Q: An arginine juts from a helix of the target, a bacterial DUF433 domain-containing protein, with a leucine and a tryptophan of a 76-residue minibinder resting against it.

The target sequence is: MTFDRITRRPGLMGGKACIRGMRLTVGMIVGQIGAGVTIEELLELYPDLEREDILQALRYAAWRTEDREIDLEIA

The starting binder is: SRAMLEKDAQEFMDKFQKEVDEDETKITEEEFADYLVQFVKFYVKALQAGDEKLVKQLEKTAEKIVEVWDRKVANQ

The two are predicted to dock like this:
Amino acid sequence: MTFDRITRRPGLMGGKACIRGMRLTVGMIVGQIGAGVTIEELLELYPDLEREDILQALRYAAWRTEDREIDLEIA
Amino acid sequence: SRAMLEKDAQEFMDKFQKEVDEDETKITEEEFADYLVQFVKFYVKALQAGDEKLVKQLEKTAEKIVEVWDRKVANQ
């Protein structure tokens, strides 16, 4: 129950980890943070997003790093 | 530069470890959020640089950040 805001469902973004059933993946959040987008900017860009959603996404990514299951679009 | 990335990432990891060693109970929730953001910034850069050693070091630090956070929440 550590990640109650993370949803994985067949048919939703190819089964990727998403935020609360939204079509917004953990990888998308991580990629934007890595590119320098602030949490405040993300909240403005995605009005339905909550601060805890972003923090859980970052914790989930940190937890899953050894599995390399996080689909980052890295240029 | 890669050398600057490695230096900056090491300073980040050392700062976190020092705070844990001193007294992890004093690390605030806002500070944990900042550590997670910094981890992601360095992790993405390390992956882009192909710096496998730094990637592994950052993964270990991330695991520690999560463990310390879980202990803090469990003690509430």

How are changes to this binder judged?

A: Each step is compared with the parent sequence, the best design up to that point. All structures and binding effects here are computed, not measured.

Q: What does Val37Leu do, in the binder's second helix?

A: Binder Val37 only grazes target Ile33, Ile39 and Leu58. With leucine the design ranks worse. The model cannot place it reliably on the target, perhaps because the longer side chain lacks room.

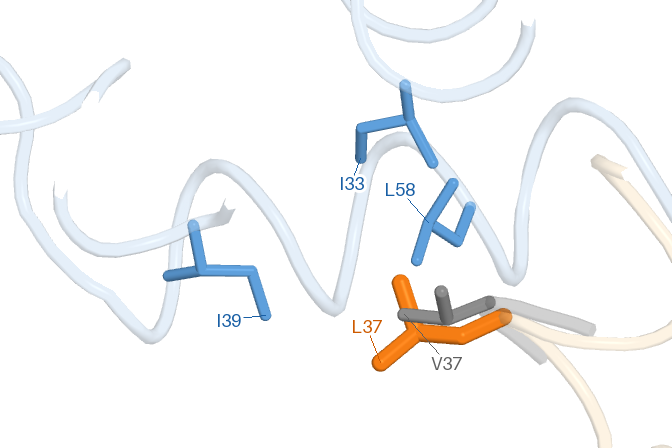
Val37Leu beside target Ile33, Ile39 and Leu58, with the old side chain gray, the new one orange and target residues blue. In every panel, a dashed line is a polar contact in that particular model; the text counts only contacts that most of the models share.

Q: And Phe39Met, on the same helix?

A: The phenylalanine lies against target Ala62 and Thr65. Replacing it is a predicted loss. No dependable complex emerges, and a flexible methionine may be a poor substitute for a broad, rigid ring.

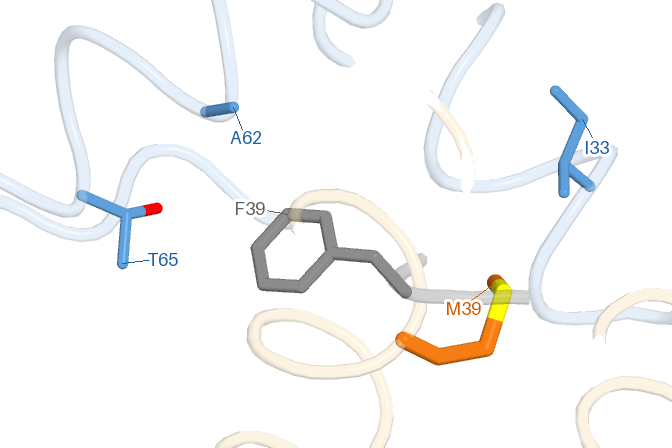
Phe39Met with target Ile33, Ala62 and Thr65.

Q: What about Lys41Arg?

A: This second-helix lysine brushes target Ile33 and Gly34. The variant ranks better and becomes the parent sequence. Arg41 hydrogen-bonds to the backbone of target Ile33, Gly36 and Val37 and rests against Ile33 and Gly36, while binder Gln48 leaves target Ile74. The charge is unchanged, so the likely advantage is arginine's spread of hydrogen-bond donors, which suits exposed backbone where a helix turns into a loop.

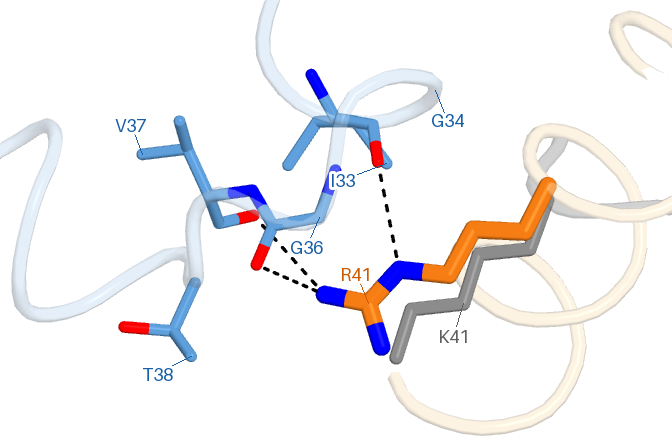
Lys41Arg with target Ile33, Gly34, Gly36 and Val37.

Q: How does Leu36Phe fare?

A: Leu36, also on the second helix, sits against target Leu58 and Arg59. The variant is less likely to bind, by the model. Its placement is uncertain, possibly because the ring is too wide for the spot.

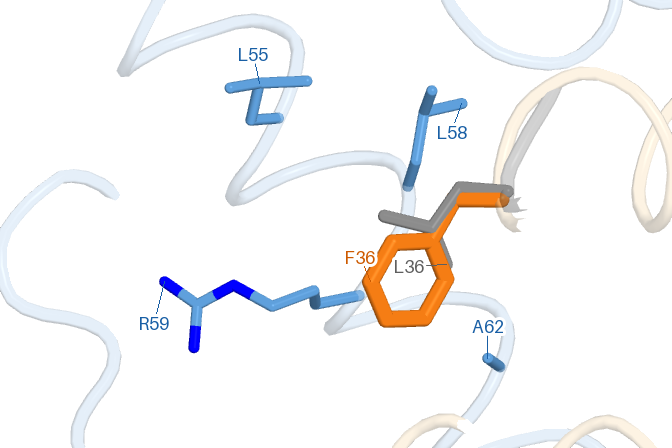
Leu36Phe with target Leu55, Leu58, Arg59 and Ala62.

Q: What if Val40Leu and Glu59Trp come together?

A: Binder Val40 meets target Val30 and Ile33. Glu59, on the binder's third helix, touches target Thr65 and forms a salt bridge with target Arg68. This step ranks far worse, with no trustworthy arrangement of the chains. Crowding or the removed charge could be responsible.

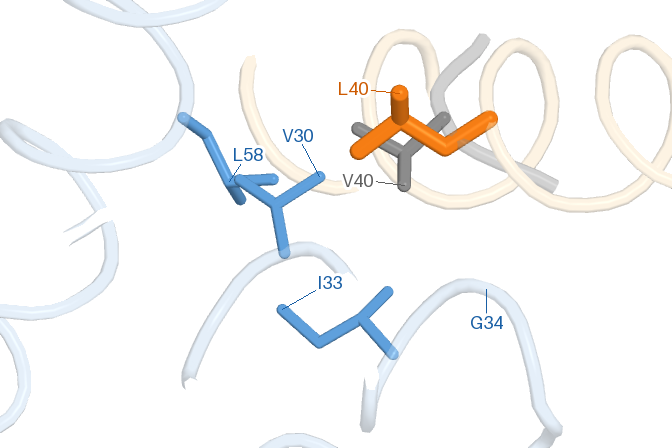
Val40Leu with target Val30, Ile33, Gly34 and Leu58.

Q: And Phe39Gln with Arg41Val?

A: Phe39 covers target Ala62 and Thr65, and Arg41 bonds to the backbone around target Gly36. The predicted loss is large. The binder finds no clear position, plausibly because glutamine gives up nonpolar surface and valine's side chain cannot donate hydrogen bonds.

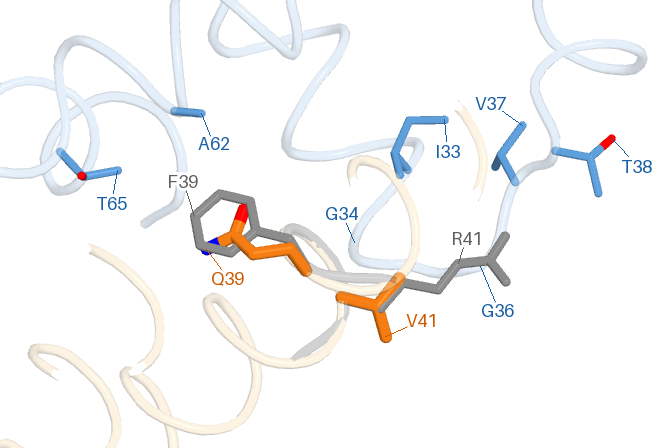
Arg41Val and Phe39Gln, laid onto the parent's pose, with target Ile33, Gly36, Val37, Ala62 and Thr65.

Q: What comes of Val37Phe with Ala62Ile?

A: In this parent, binder Val37 nestles against target Ile33 and Ile39, and the binder's third-helix Ala62 faces the target's own Ala62. The variant is expected to be a much weaker binder. Its contacts are unresolved, but both changes add bulk where the fit is probably already close.

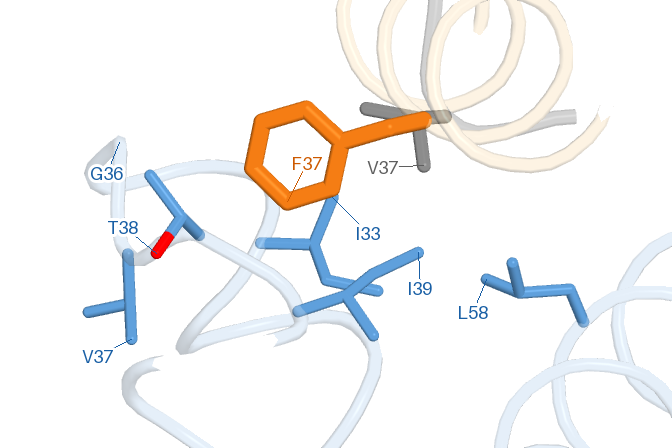
Val37Phe with target Ile33, Gly36, Ile39 and Leu58.

Q: What about Tyr43Glu with Glu63Lys?

A: Tyr43, on the second helix, leans on target Thr65, and Glu63, on the third, lies near the likewise negative target Glu66. The pair ranks far better and is carried forward. Glu43 forms a salt bridge with target Arg68 and touches target Ile70, while Lys63 skims target Ala62, Trp63, Thr65 and Glu66. Better charge matching is the likely reason, though neither change can be credited alone.

Elsewhere, binder Trp69 reaches target Leu55, binder Asp70 meets target Met1, and Arg41 shifts its packing from target Ile33 to Gly34. Binder Glu30 loses a salt bridge to target Arg51.

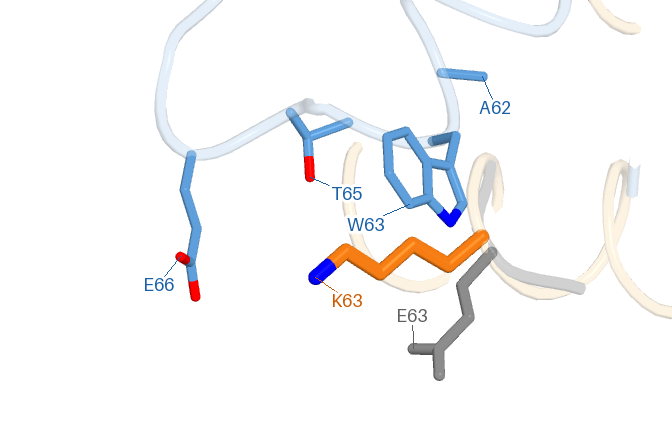
Glu63Lys with target Ala62, Trp63, Thr65 and Glu66.

Q: How does Leu36Phe do on this parent, alongside Leu47Tyr?

A: Leu36 still contacts target Leu58 and Arg59, and Leu47, further along its helix, contacts target Arg68 and Leu72. The result is a large predicted loss, without a settled complex. Phe36 ranks worse alone on the previous parent, so it probably contributes.

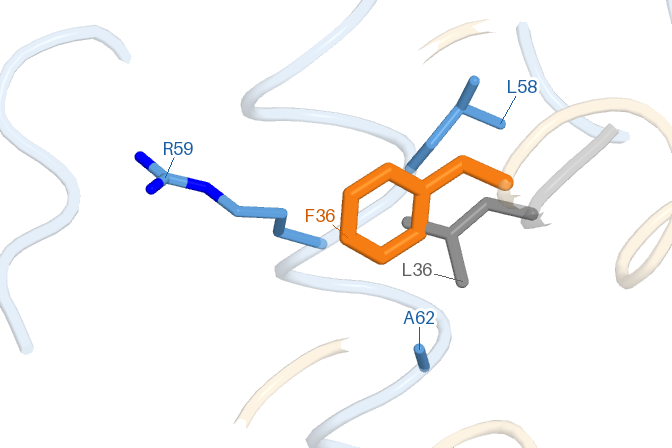
Leu36Phe with target Leu58, Arg59 and Ala62.

Q: And Leu36Phe with Trp69Asn?

A: Trp69, on the third helix, lies across target Leu55 and Arg59, sharing that arginine with binder Leu36. By the model, this design is far less likely to bind. It has no reliable placement, and a small polar asparagine presumably cannot replace the tryptophan's broad face.

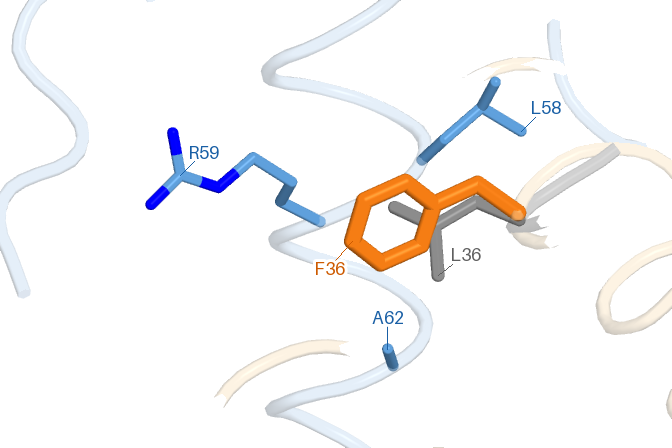
Leu36Phe near target Leu58, Arg59 and Ala62.

Q: What happens with Leu36Ala and Glu59Lys?

A: The leucine rests on target Leu58 and Arg59, while the glutamate touches target Thr65 and pairs with target Arg68. The step ranks far worse and leaves the binding geometry undefined. Alanine may leave a hollow, and lysine may repel that Arg68.

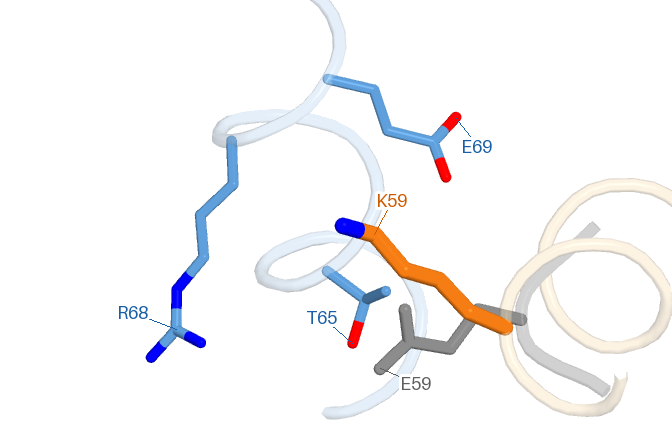
Glu59Lys with target Thr65, Arg68 and Glu69.

Q: What about Glu30Leu with Val66Leu?

A: Glu30, early in the second helix, hardly reaches target Arg51. Val66, on the third, contacts target Met1 and Ala62. A much weaker binder is expected. Leu30 makes no lasting contact, while Leu66 touches target Met1, Arg59, Ala62 and Trp63. However, the two Ala62 residues part, and binder Trp69 loses target Leu55, which suggests that the larger side chain props the surfaces apart.

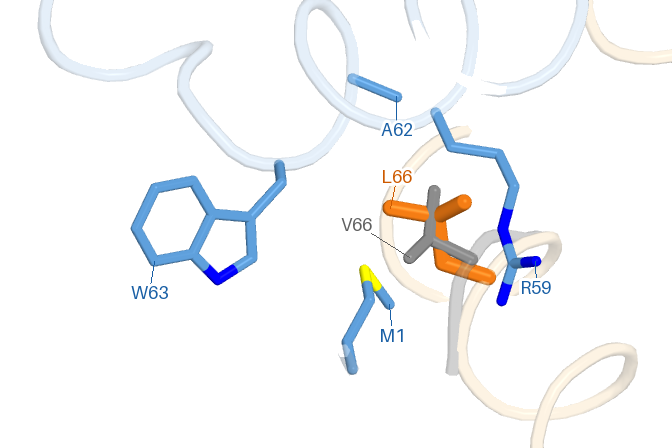
Val66Leu with target Met1, Arg59, Ala62 and Trp63.

Q: And Phe39Ile with Glu59Ala?

A: Here Phe39 sits on target Ala62, and Glu59 engages target Thr65 and Arg68. The model predicts a large loss. Ile39 has no stable hold on the target, Ala59 keeps Thr65 without the salt bridge, and the facing alanines separate. Shorter reach at either position could explain it.

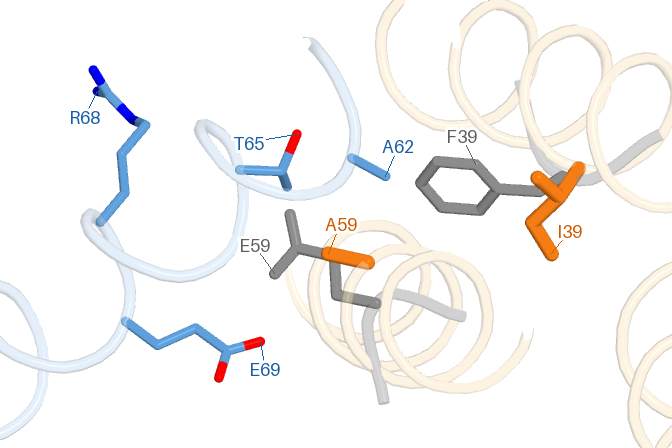
Glu59Ala and Phe39Ile with target Ala62, Thr65 and Arg68.

Q: How do Val40Tyr and Arg41His fare?

A: Val40 fits against target Val30 and Ile33, and Arg41 bonds to the backbone of target Ile33, Gly36 and Val37. Together the changes rank far worse. Tyr40 keeps valine's partners, adds target Leu58, and hydrogen-bonds to the backbone of target Leu58 and Ala62. His41 touches target Gly34 but bonds only to Ile33. Binder Phe39 and Ala62 both lose target Ala62, and binder Glu29 nears target Glu52. The tyrosine's new contacts seem not to repay the disruption.

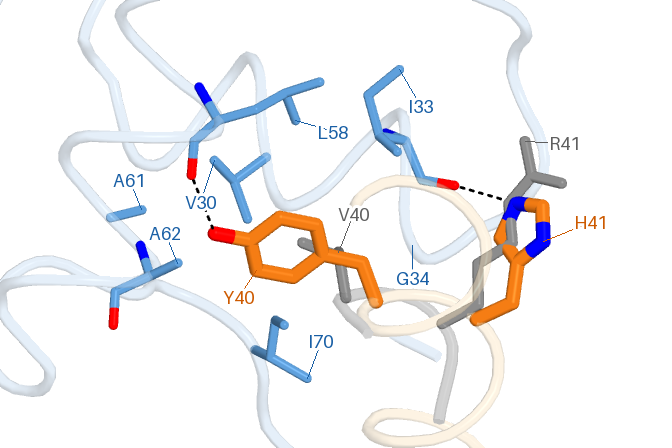
Val40Tyr and Arg41His with target Val30, Ile33, Gly34, Leu58 and Ala62.

Q: What does Val73Glu do?

A: Val73, late in the third helix, has no consistent contact with the target. The variant ranks about the same, so the parent sequence stays. Glu73 forms a salt bridge with target Arg59, but such a pair may gain little if it is exposed to water.

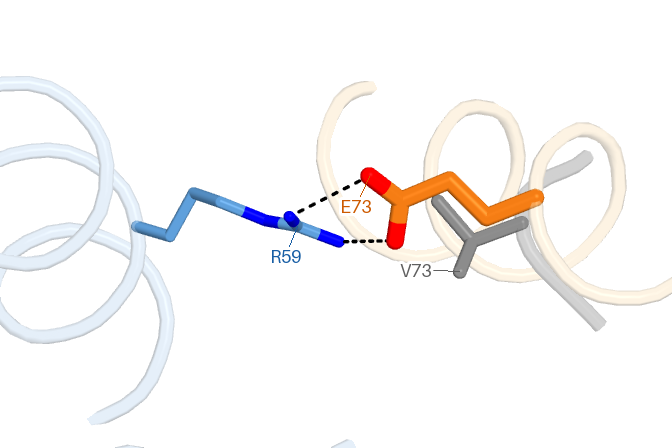
Val73Glu with target Arg59.

Q: And Val40Met with Trp69Gln?

A: The valine contacts target Val30 and Ile33, and the tryptophan target Leu55 and Arg59. Binding becomes far less likely, by the model, and no convincing complex forms. Both nonpolar patches are probably disturbed, though their shares cannot be separated.

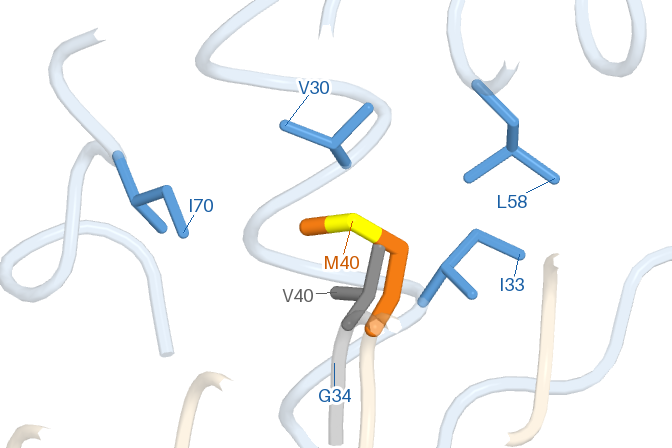
Val40Met with target Val30, Ile33, Gly34 and Leu58.

Q: What about Leu36Glu with Glu59Asp?

A: Leu36 lies against target Leu58 and Arg59, and Glu59 reaches target Thr65 and Arg68. This is a large predicted loss, with the binder's position in doubt. Burying a charge beside the target leucine is likely costly, and aspartate may be too short for the salt bridge.

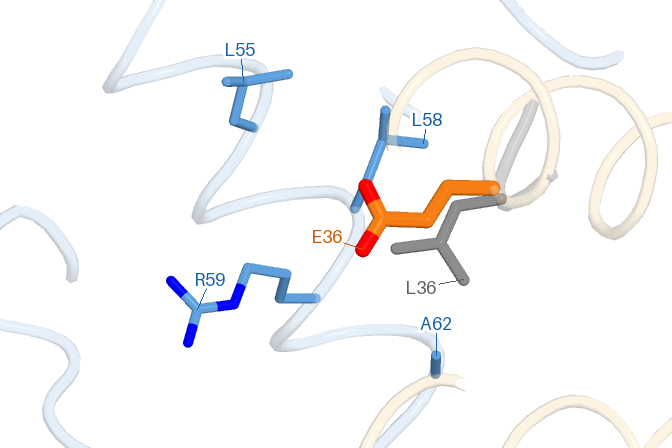
Leu36Glu, laid onto the parent's pose, with target Leu55, Leu58, Arg59 and Ala62.

Q: What happens with Val44Thr and Val73Glu?

A: In this parent, second-helix Val44 touches target Leu72 and Ala75, while Val73 has no regular partner. The pair ranks better and is kept. Thr44 sits against target Gly34, and Glu73 bridges to target Arg59. Binder Glu29 gains target Leu55 but approaches the like-charged target Glu52. Binder Glu59 loses its salt bridge, and binder Val66 and Asp70 leave target Met1. Since Val73Glu alone makes little difference, the gain probably comes from Thr44 or the combination, though the contacts do not clearly explain it.

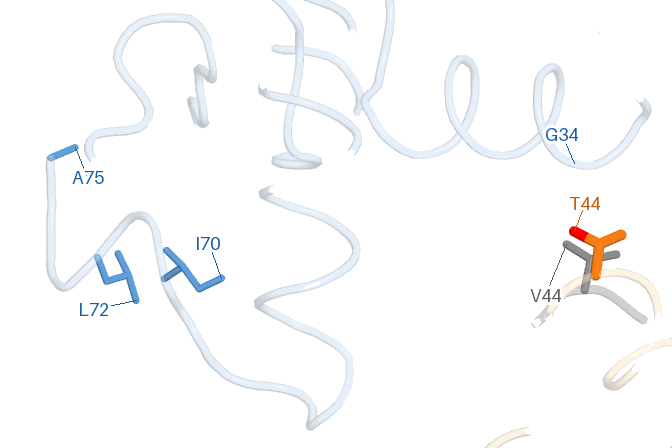
Val44Thr with target Gly34, Ile70, Leu72 and Ala75.

Q: Which design comes out best overall?

A: The one carrying Lys41Arg, Tyr43Glu, Val44Thr, Glu63Lys and Val73Glu. It ranks far better than the start, and its interface is predicted with confidence.

Its sequence is: SRAMLEKDAQEFMDKFQKEVDEDETKITEEEFADYLVQFVRFETKALQAGDEKLVKQLEKTAKKIVEVWDRKEANQ

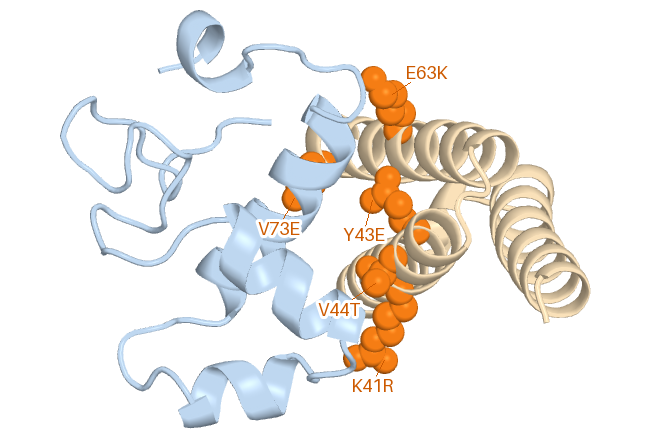
The whole final complex, with the target pale blue, the binder pale orange and the side chains that differ from the start as orange spheres.

Q: So what does this target want from a binder?

A: The predictions favor a closely fitted nonpolar core on the second helix: Leu36 against target Leu58 and Arg59, Val37 and Val40 around target Ile33, and Phe39 on target Ala62. The third helix adds compact Ala62 and Val66 and a broad Trp69. Single changes support the choices at 36, 37 and 39, while the others rest on paired changes.

Around that core, they favor arginine at 41 for bonding to the target's backbone. From paired changes, they also favor lysine at 63 near target Glu66 together with glutamate at 43, although the latter's salt bridge is absent from the final interface, and threonine at 44 with glutamate at 73.

They disfavor extra bulk in the core and smaller or polar replacements for its large residues, and every pair that replaces binder Glu59 ranks far worse. An added salt bridge or hydrogen bond does not ensure a predicted gain, especially when existing packing is lost along with it.